The target is a bacterial SpoVT-AbrB domain-containing protein. The site addressed here spans helices, strands and loops, and mixes aromatic and aliphatic side chains with polar and acidic ones.

Target sequence: MTSLPSKYMEYFAGTGPKEGSLAVDPGWFQLWAPDEIVGLNESYKVSEYAVGFVGFGSSGGGEMLAFDQLARVFMLPFVGMSPQYARLVAESWDEFVAKIEK

The binder is a nanobody (VHH), numbered sequentially along its chain rather than by an antibody scheme.

Starting design: EVQLVESGGGLVQAGDSLRLSCTASGRNFRAKPHAWFRQAPGKEREFVSVIRVAMGYRDYADSVRGRFSISADSAKNTVYLQMNSLKPEDTAVYYCAVSDDPFLIGRTREEDYDHWGQGTQVTVSS

This is the structural model for those sequences.
């Protein structure tokens, strides 16, 4: 089971925005609290439909935000979820944070 | 298995605000779609609003857009409907509903929802 990056845990514990605009697609993000991640991944059957991904948030527009096994950030559709539809959003959590608009 | 309890209804005057609450039992609150419907006397039950907390999704019927807002407090398993600028035509029994299908997106049909509350009366006098 893919685990959350420690930098995600540190970010969520800090004062940075947990929801906001992104300078790149999908344009918006909402983060899930670390203690909700397991339950939400179970509810959306992420390990079944998108092997190798851990969902951590949403775009508000039907896309889940997820880490792959290399901690790169992708977006996948909630409906019809599959690794073949994963689109890269950022190469790392730090790069994702750099794309958050003020 | 899922039980829903609405509260917050009452009699108000046109232009007033009112906040409805719906407390849900059961698992997966953040993943499941939660909706408000309403039924005026002599009319069919109609969609008012839906929230999908984990997806960050909200939607509204055109007749209430801009006046009503839906929100949730996941720690309390509670969904709220804030109703502002109320009109006599908003008079209805308001029902909350939840679907067991976490993938239900943009659905406004009552048959897509699996569990319903008993309803709370909202009456807006002119």
């Amino acid at each position: 089971m893919t685990s959350l990056p420690s930098k995600y845990m540190e970010y969520f514990a800090g004062t940075g925005p947990k929801e906001g605009s992104l300078a790149v697609d999908p344009g918006w993000f909402q983060l899930w609290a670390p203690d909700e991640i397991v339950g939400l991944n179970e509810s959306y059957k992420v390990s079944e439909y998108a092997v190798g991904f851990v969902g951590f948030g949403s775009s508000g527009g039907g896309e889940m935000l997820a880490f792959d096994q290399l901690a790169r950030v992708f977006m996948l559709p909630f409906v019809g979820m599959s690794p073949q539809y994963a689109r890269l959003v950022a190469e790392s959590w730090d790069e994702f944070v750099a794309k958050i608009e003020k | 298995e899922v039980q829903l309890v609405e509260s917050g209804g009452g009699l108000v005057q046109a232009g007033d605000s009112l906040r409805l609450s719906c407390t849900a039992s059961g698992r997966n609150f953040r993943a499941k779609p939660h909706a408000w419907f309403r039924q005026a006397p002599g009319k069919e039950r109609e969609f008012v609003s839906v929230i999908r907390v984990a997806m960050g999704y909200r939607d509204y019927a055109d007749s209430v857009r801009g006046r009503f807002s839906i929100s949730a407090d996941s720690a309390k398993n509670t969904v709220y409907l804030q109703m502002n600028s109320l009109k006599p035509e908003d008079t209805a029994v308001y029902y909350c509903a939840v679907s067991d299908d976490p993938f239900l997106i943009g659905r406004t049909r009552e048959e897509d929802y699996d569990h319903w509350g008993q309803g709370t009366q909202v009456t807006v006098s002119s």

At the start, the binder's CDR1 meets target Glu36, Ser43 and Tyr44, its CDR2 lies among target Trp32, Leu40, Tyr44, Ser58, Gly60 and Phe78, and its CDR3 covers target Tyr44, Tyr49 and Val79. All structures are modelled, and every binding outcome is a prediction from scoring them, not a measurement.

Round 1 introduces G56T in CDR2, and the variant ranks higher than the starting design. Binder Gly56 only grazes target Gln30, Ser58 and Gly60, whereas threonine hydrogen-bonds to Gln30 and Ser58 and packs against Gln30 and Gly60. A compact side chain with a hydroxyl appears to suit this polar patch. The substitution is carried forward.

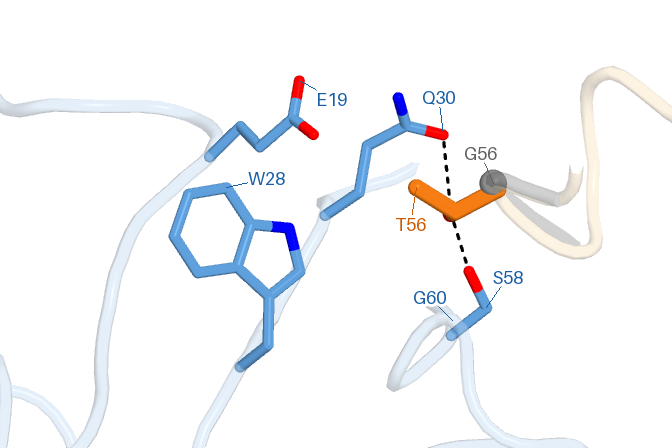
G56T near target Gln30, Ser58 and Gly60, with the old side chain in gray, the new one in orange and target residues in blue. These views use one predicted model apiece and draw its polar contacts as dashes; a bond that most other predictions lack is treated as absent in the text.

In round 2, M55I/P102L scores far below the best design so far. Binder Met55 normally rests against target Tyr44 and Phe78, and binder Pro102 against Tyr44, but the variant cannot be placed reliably. Branched isoleucine may fit less well than flexible methionine, or losing proline may reshape CDR3; the pair leaves these explanations unresolved.

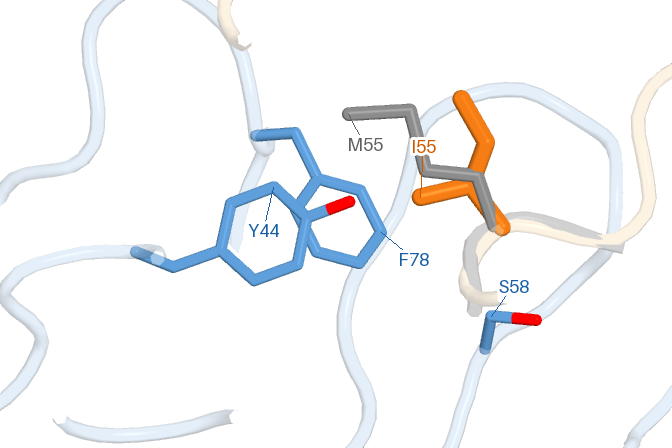
M55I beside target Tyr44, Ser58 and Phe78.

Round 3 tests F103W, and computed binding goes down. Binder Phe103 sits against target Tyr44, Tyr49 and Phe78. Tryptophan keeps the tyrosine contacts but loses Phe78, suggesting that the larger ring settles less well into this aromatic cluster.

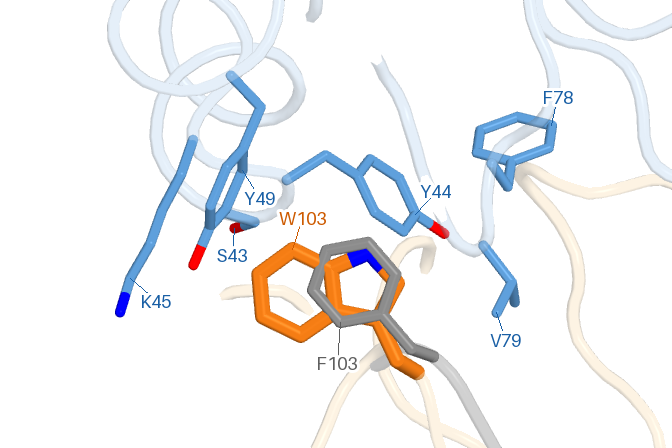
F103W among target Tyr44, Tyr49 and Phe78.

A54V, in round 4, is predicted to impair binding severely. Binder Ala54 nestles against target Trp32, Leu40 and Tyr44 while its backbone hydrogen-bonds to target Trp32 and Ser58. With valine, no dependable bound arrangement emerges. The space probably admits little more than a methyl group, so added bulk could displace the backbone from its partners.

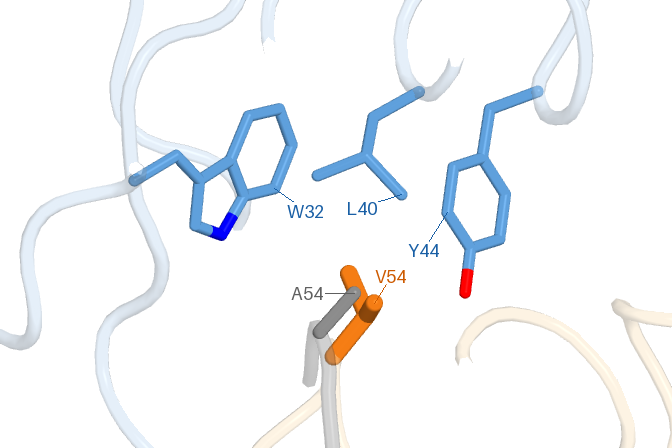
A54V with target Trp32, Leu40 and Tyr44.

Round 5 combines F103W/R107G and scores about level with the best design so far, so neither substitution is kept. Binder Trp103 again lacks the contact with target Phe78, but now reaches target Lys45 and Val79 as well as Tyr44 and Tyr49. Binder position 107 makes no persistent target contact as either residue. Comparison with round 3 suggests that glycine offsets the cost of tryptophan indirectly, perhaps by letting CDR3 adjust.

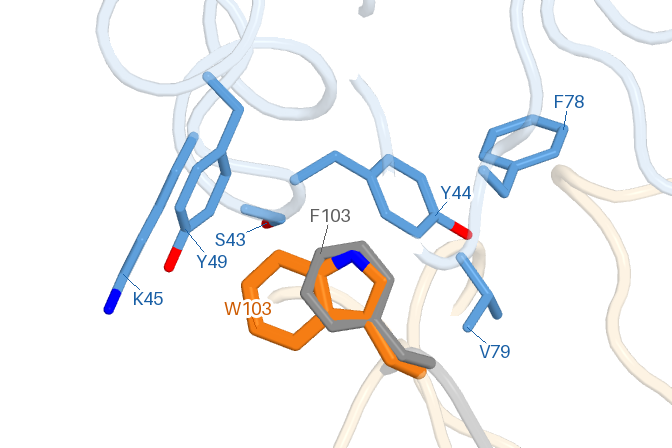
F103W with target Tyr44, Lys45, Tyr49, Phe78 and Val79.

With R30K/I105T in round 6, computed binding goes up. Binder Lys30 preserves arginine's packing and salt bridge with target Glu36, and binder Thr105, like the isoleucine it replaces, only brushes target Val79. These contacts do not explain the gain or show which substitution supplies it. Both join G56T in the best design so far.

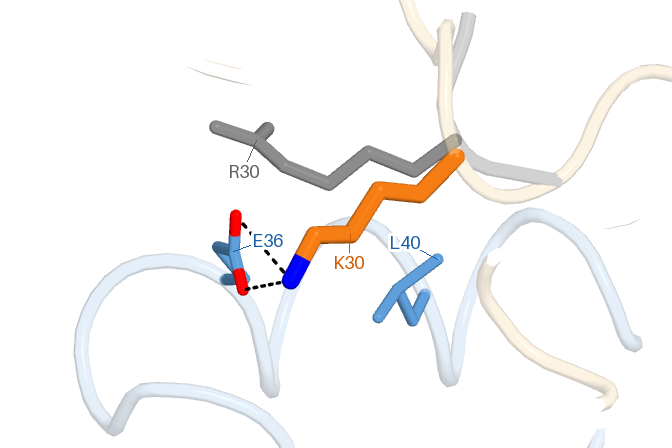
R30K next to target Glu36 and Leu40.

Round 7 makes the substitution F103M, which ranks lower. Methionine retains target Tyr44 and Phe78 and picks up Val79, but gives up Tyr49, and binder Ala31 also loses its packing against Tyr44. Hydrophobic character alone seems insufficient here, probably because a flexible chain cannot reproduce the broad face of a phenyl ring.

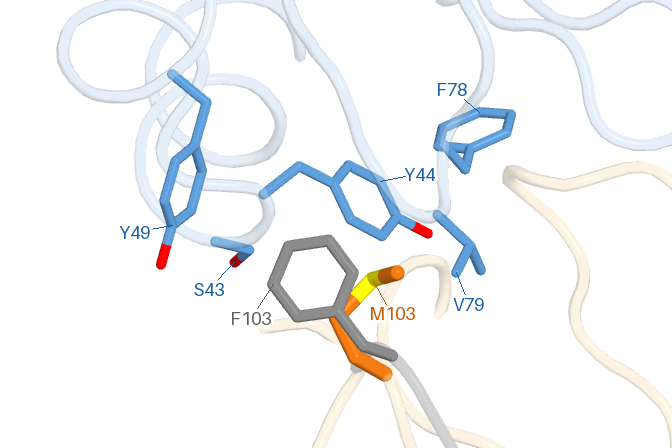
F103M amid target Tyr44, Tyr49, Phe78 and Val79.

In round 8, N28T/P102S sends computed binding sharply down. The hydrogen bond from binder Asn28 to target Ser43 fades to a marginal contact with threonine, while binder Ser102 still lies against target Tyr44 as proline does. The missing hydrogen bond, a looser CDR3 without the proline ring, or both could account for the drop.

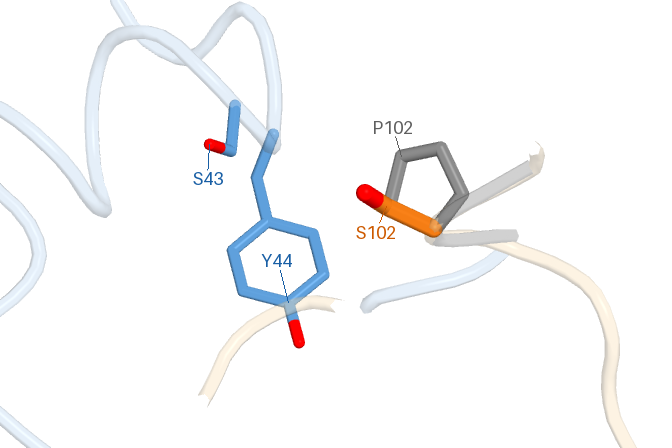
P102S alongside target Ser43 and Tyr44.

Round 9 brings A31G/F103Y, and the variant ranks far lower. In the best design so far, binder Ala31 contacts target Tyr44, and binder Phe103 occupies the aromatic cluster. The variant has no trustworthy placement, so its contacts are unknown. Removing a methyl group and adding a hydroxyl in a largely nonpolar setting are both plausible costs.

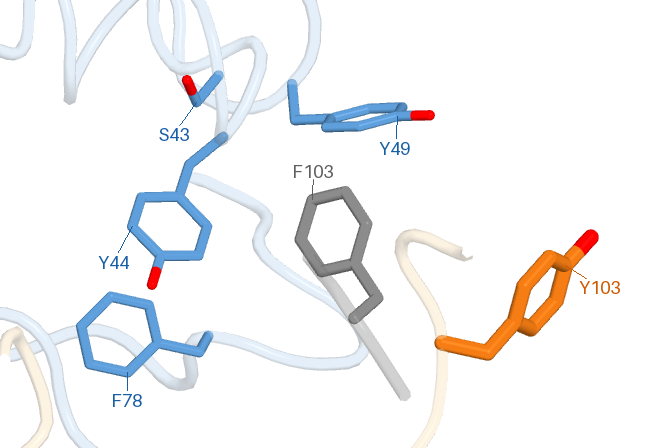
F103Y laid onto the earlier design's pose, near target Tyr44, Tyr49 and Phe78.

V53S/F103Y, in round 10, scores far below the best design so far. Binder Val53 has only a glancing contact with target Gln30 to lose, yet the binding mode again becomes uncertain. Tyr103 is common to this variant and the previous one, which casts suspicion on its hydroxyl, although F103Y is not tested alone.

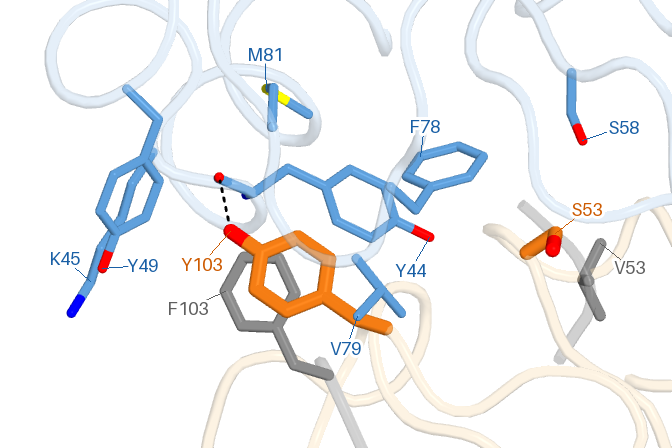
V53S/F103Y with target Tyr44, Tyr49, Ser58 and Phe78.

Round 11 pairs A31G/V53A and is predicted to impair binding greatly. Both substitutions shorten binder side chains, Ala31 where it meets target Tyr44 and Val53 where it skims target Gln30, and the resulting complex cannot be modelled with confidence. As in round 9, glycine at position 31 may remove useful packing and make CDR1 too flexible.

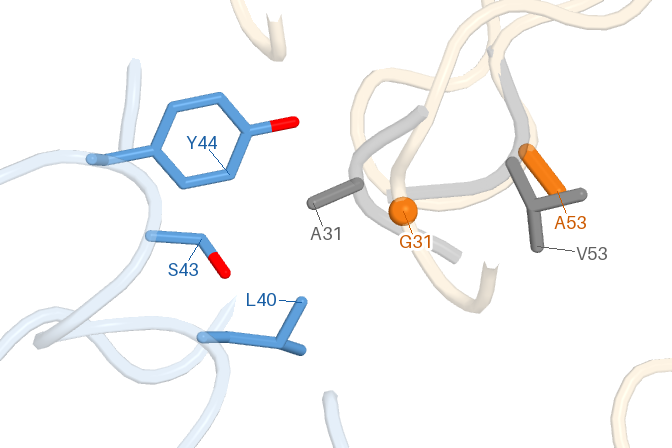
A31G/V53A laid onto the earlier design's pose, beside target Leu40, Ser43 and Tyr44.

In round 12, A54E ranks far lower. The close fit of binder Ala54 against target Trp32, Leu40 and Tyr44 gives way to an unresolved binding mode. Glutamate brings both bulk and charge into a hydrophobic recess. Since uncharged valine also fares badly, limited room is the simplest inference that covers both.

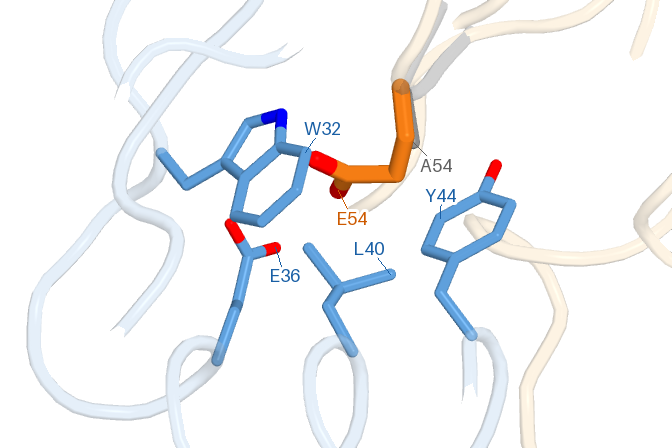
A54E laid onto the earlier design's pose, with target Trp32, Glu36, Leu40 and Tyr44.

Round 13 introduces R52Q/V53A, which is predicted to improve binding. Binder Arg52 has no lasting target contact, Gln52 lightly touches target Tyr44, and position 53 remains marginal to target Gln30. The clearer changes are in CDR1, where binder Lys30 gains packing against target Leu40 and the Ala31 backbone regains a hydrogen bond to Tyr44 seen in the starting design. The pair may help the neighboring loop seat itself, and both substitutions are carried forward. Ala53 is thus acceptable alongside Gln52 and Ala31, despite round 11.

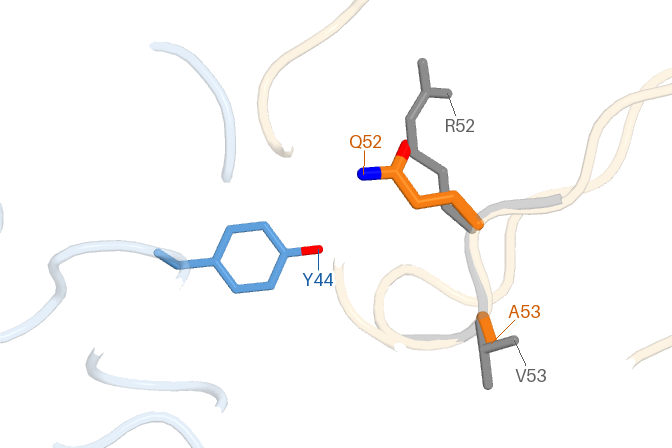
R52Q/V53A near target Tyr44.

With K30R/T56G in round 14, computed binding falls steeply. Both positions revert to their starting residues. Binder Arg30 keeps the contacts with target Glu36 and Leu40 and adds a hydrogen bond to target Gln30. Binder Gly56, however, forfeits threonine's packing and its hydrogen bonds to target Gln30 and Ser58, and the Ala31 backbone loses its bond to target Tyr44. Together with round 1, this points to the loss of Thr56 as a likely cause, without excluding a contribution from arginine.

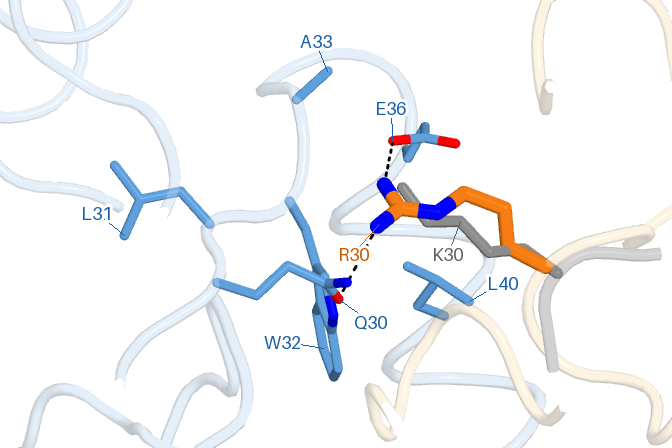
K30R with target Gln30, Glu36 and Leu40.

Round 15 tests A31E/T56M, which scores far below the best design so far. No reliable complex is obtained. Glutamate places a long, charged side chain where binder Ala31 lies against target Tyr44, and methionine lacks the hydroxyl that binder Thr56 offers to the patch around target Gln30 and Ser58. Either mismatch could be responsible.

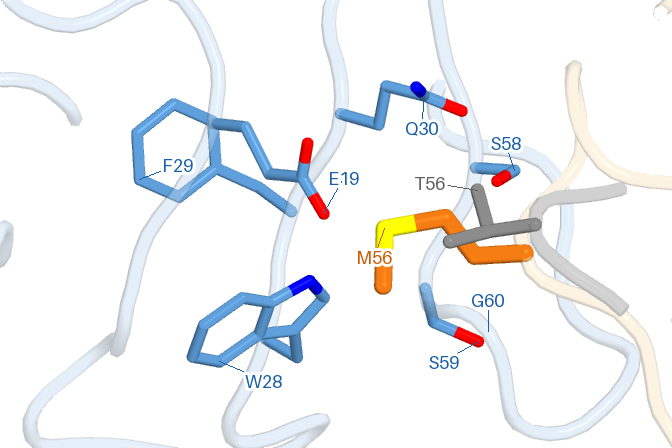
T56M among target Glu19, Trp28, Gln30, Ser58 and Gly60.

K30H/T56Y, in round 16, ranks lower. Binder His30 still contacts target Glu36 and Leu40, but a hydrogen bond replaces the salt bridge. Binder Tyr56 extends its packing to target Glu19 and Trp28 and hydrogen-bonds to Glu19 instead of Gln30 and Ser58, while the binder's Ala53 backbone gains a bond to Gln30. The wider footprint apparently does not compensate for the charge pair and threonine's hydrogen bonds.

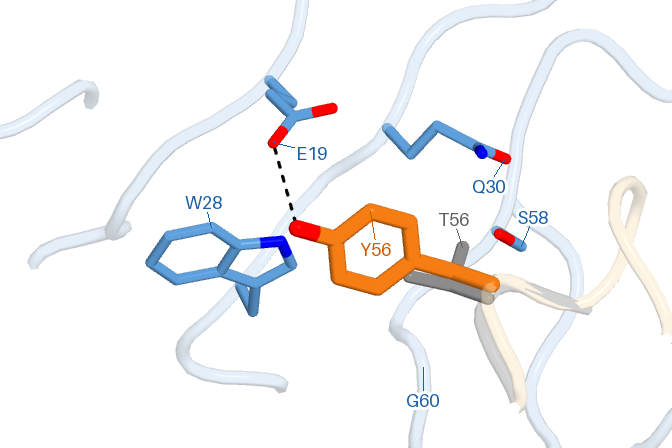
T56Y beside target Glu19, Trp28, Gln30 and Ser58.

In round 17, A31G/A53Y lowers computed binding. Binder Gly31 keeps the backbone hydrogen bond to target Tyr44 but loses the packing. Binder Tyr53 bonds to target Glu36 and, through its backbone, to target Gln30, and binder Ser74 also bonds to Glu36. Meanwhile, binder Asn28 loses its bond to target Ser43, Lys30 its packing against target Leu40, and Ala54 its backbone bond to target Ser58. The loops seem to shift, trading established contacts for less useful ones.

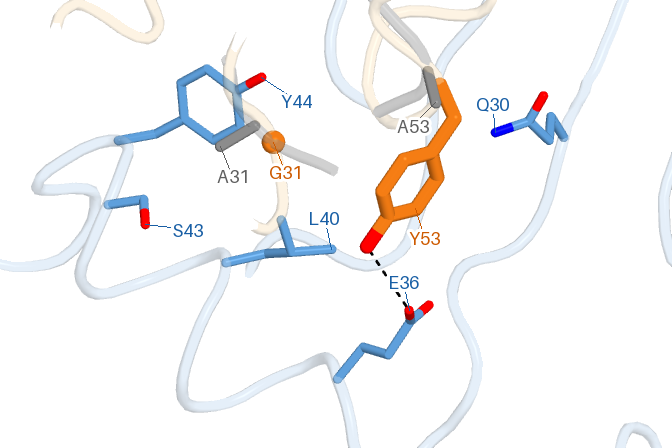
A31G/A53Y with target Gln30, Glu36, Leu40, Ser43 and Tyr44.

The best design overall is that of round 13, carrying R30K/R52Q/V53A/G56T/I105T. It ranks far higher than the start, and its interface is predicted with confidence.

Final design: EVQLVESGGGLVQAGDSLRLSCTASGRNFKAKPHAWFRQAPGKEREFVSVIQAAMTYRDYADSVRGRFSISADSAKNTVYLQMNSLKPEDTAVYYCAVSDDPFLTGRTREEDYDHWGQGTQVTVSS

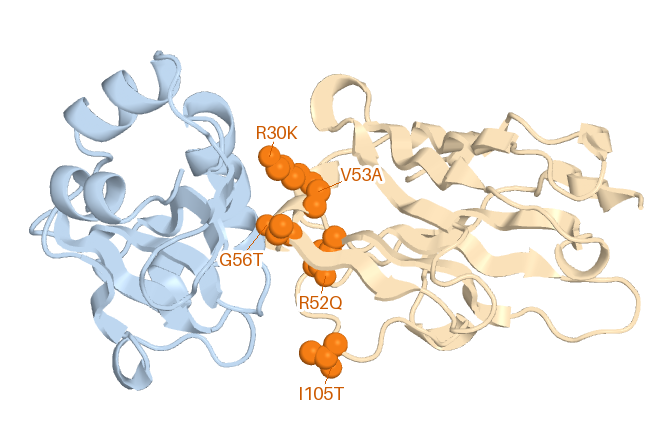
The whole final complex, with the target in pale blue, the binder in pale orange and side chains that differ from the start as orange spheres.

The predictions favor a binder that surrounds target Tyr44 with closely fitting nonpolar side chains: Ala31, Ala54, Met55, Pro102 and Phe103. Single substitutions give the clearest guidance. Binder position 54 does best as alanine, tucked against target Trp32 and Leu40 with its backbone bonded to Trp32 and Ser58. Position 103 favors phenylalanine, which spans target Tyr44, Tyr49 and Phe78, and position 56 favors threonine, a small hydrogen-bonding partner for target Gln30 and Ser58.

Paired substitutions add more tentative preferences: a positively charged lysine at binder position 30 facing target Glu36, asparagine at 28 for target Ser43, Gln52 together with Ala53, and Thr105, which rests against target Val79 in the final model. The predictions disfavor added bulk at 54, and methionine or tryptophan as a lone change at 103. Tyrosine at 103, glycine or glutamate at 31, long or bulky residues at 56, and replacements of Met55 or Pro102 appear only in pairs that rank lower, so they warrant caution even though their individual costs are unknown.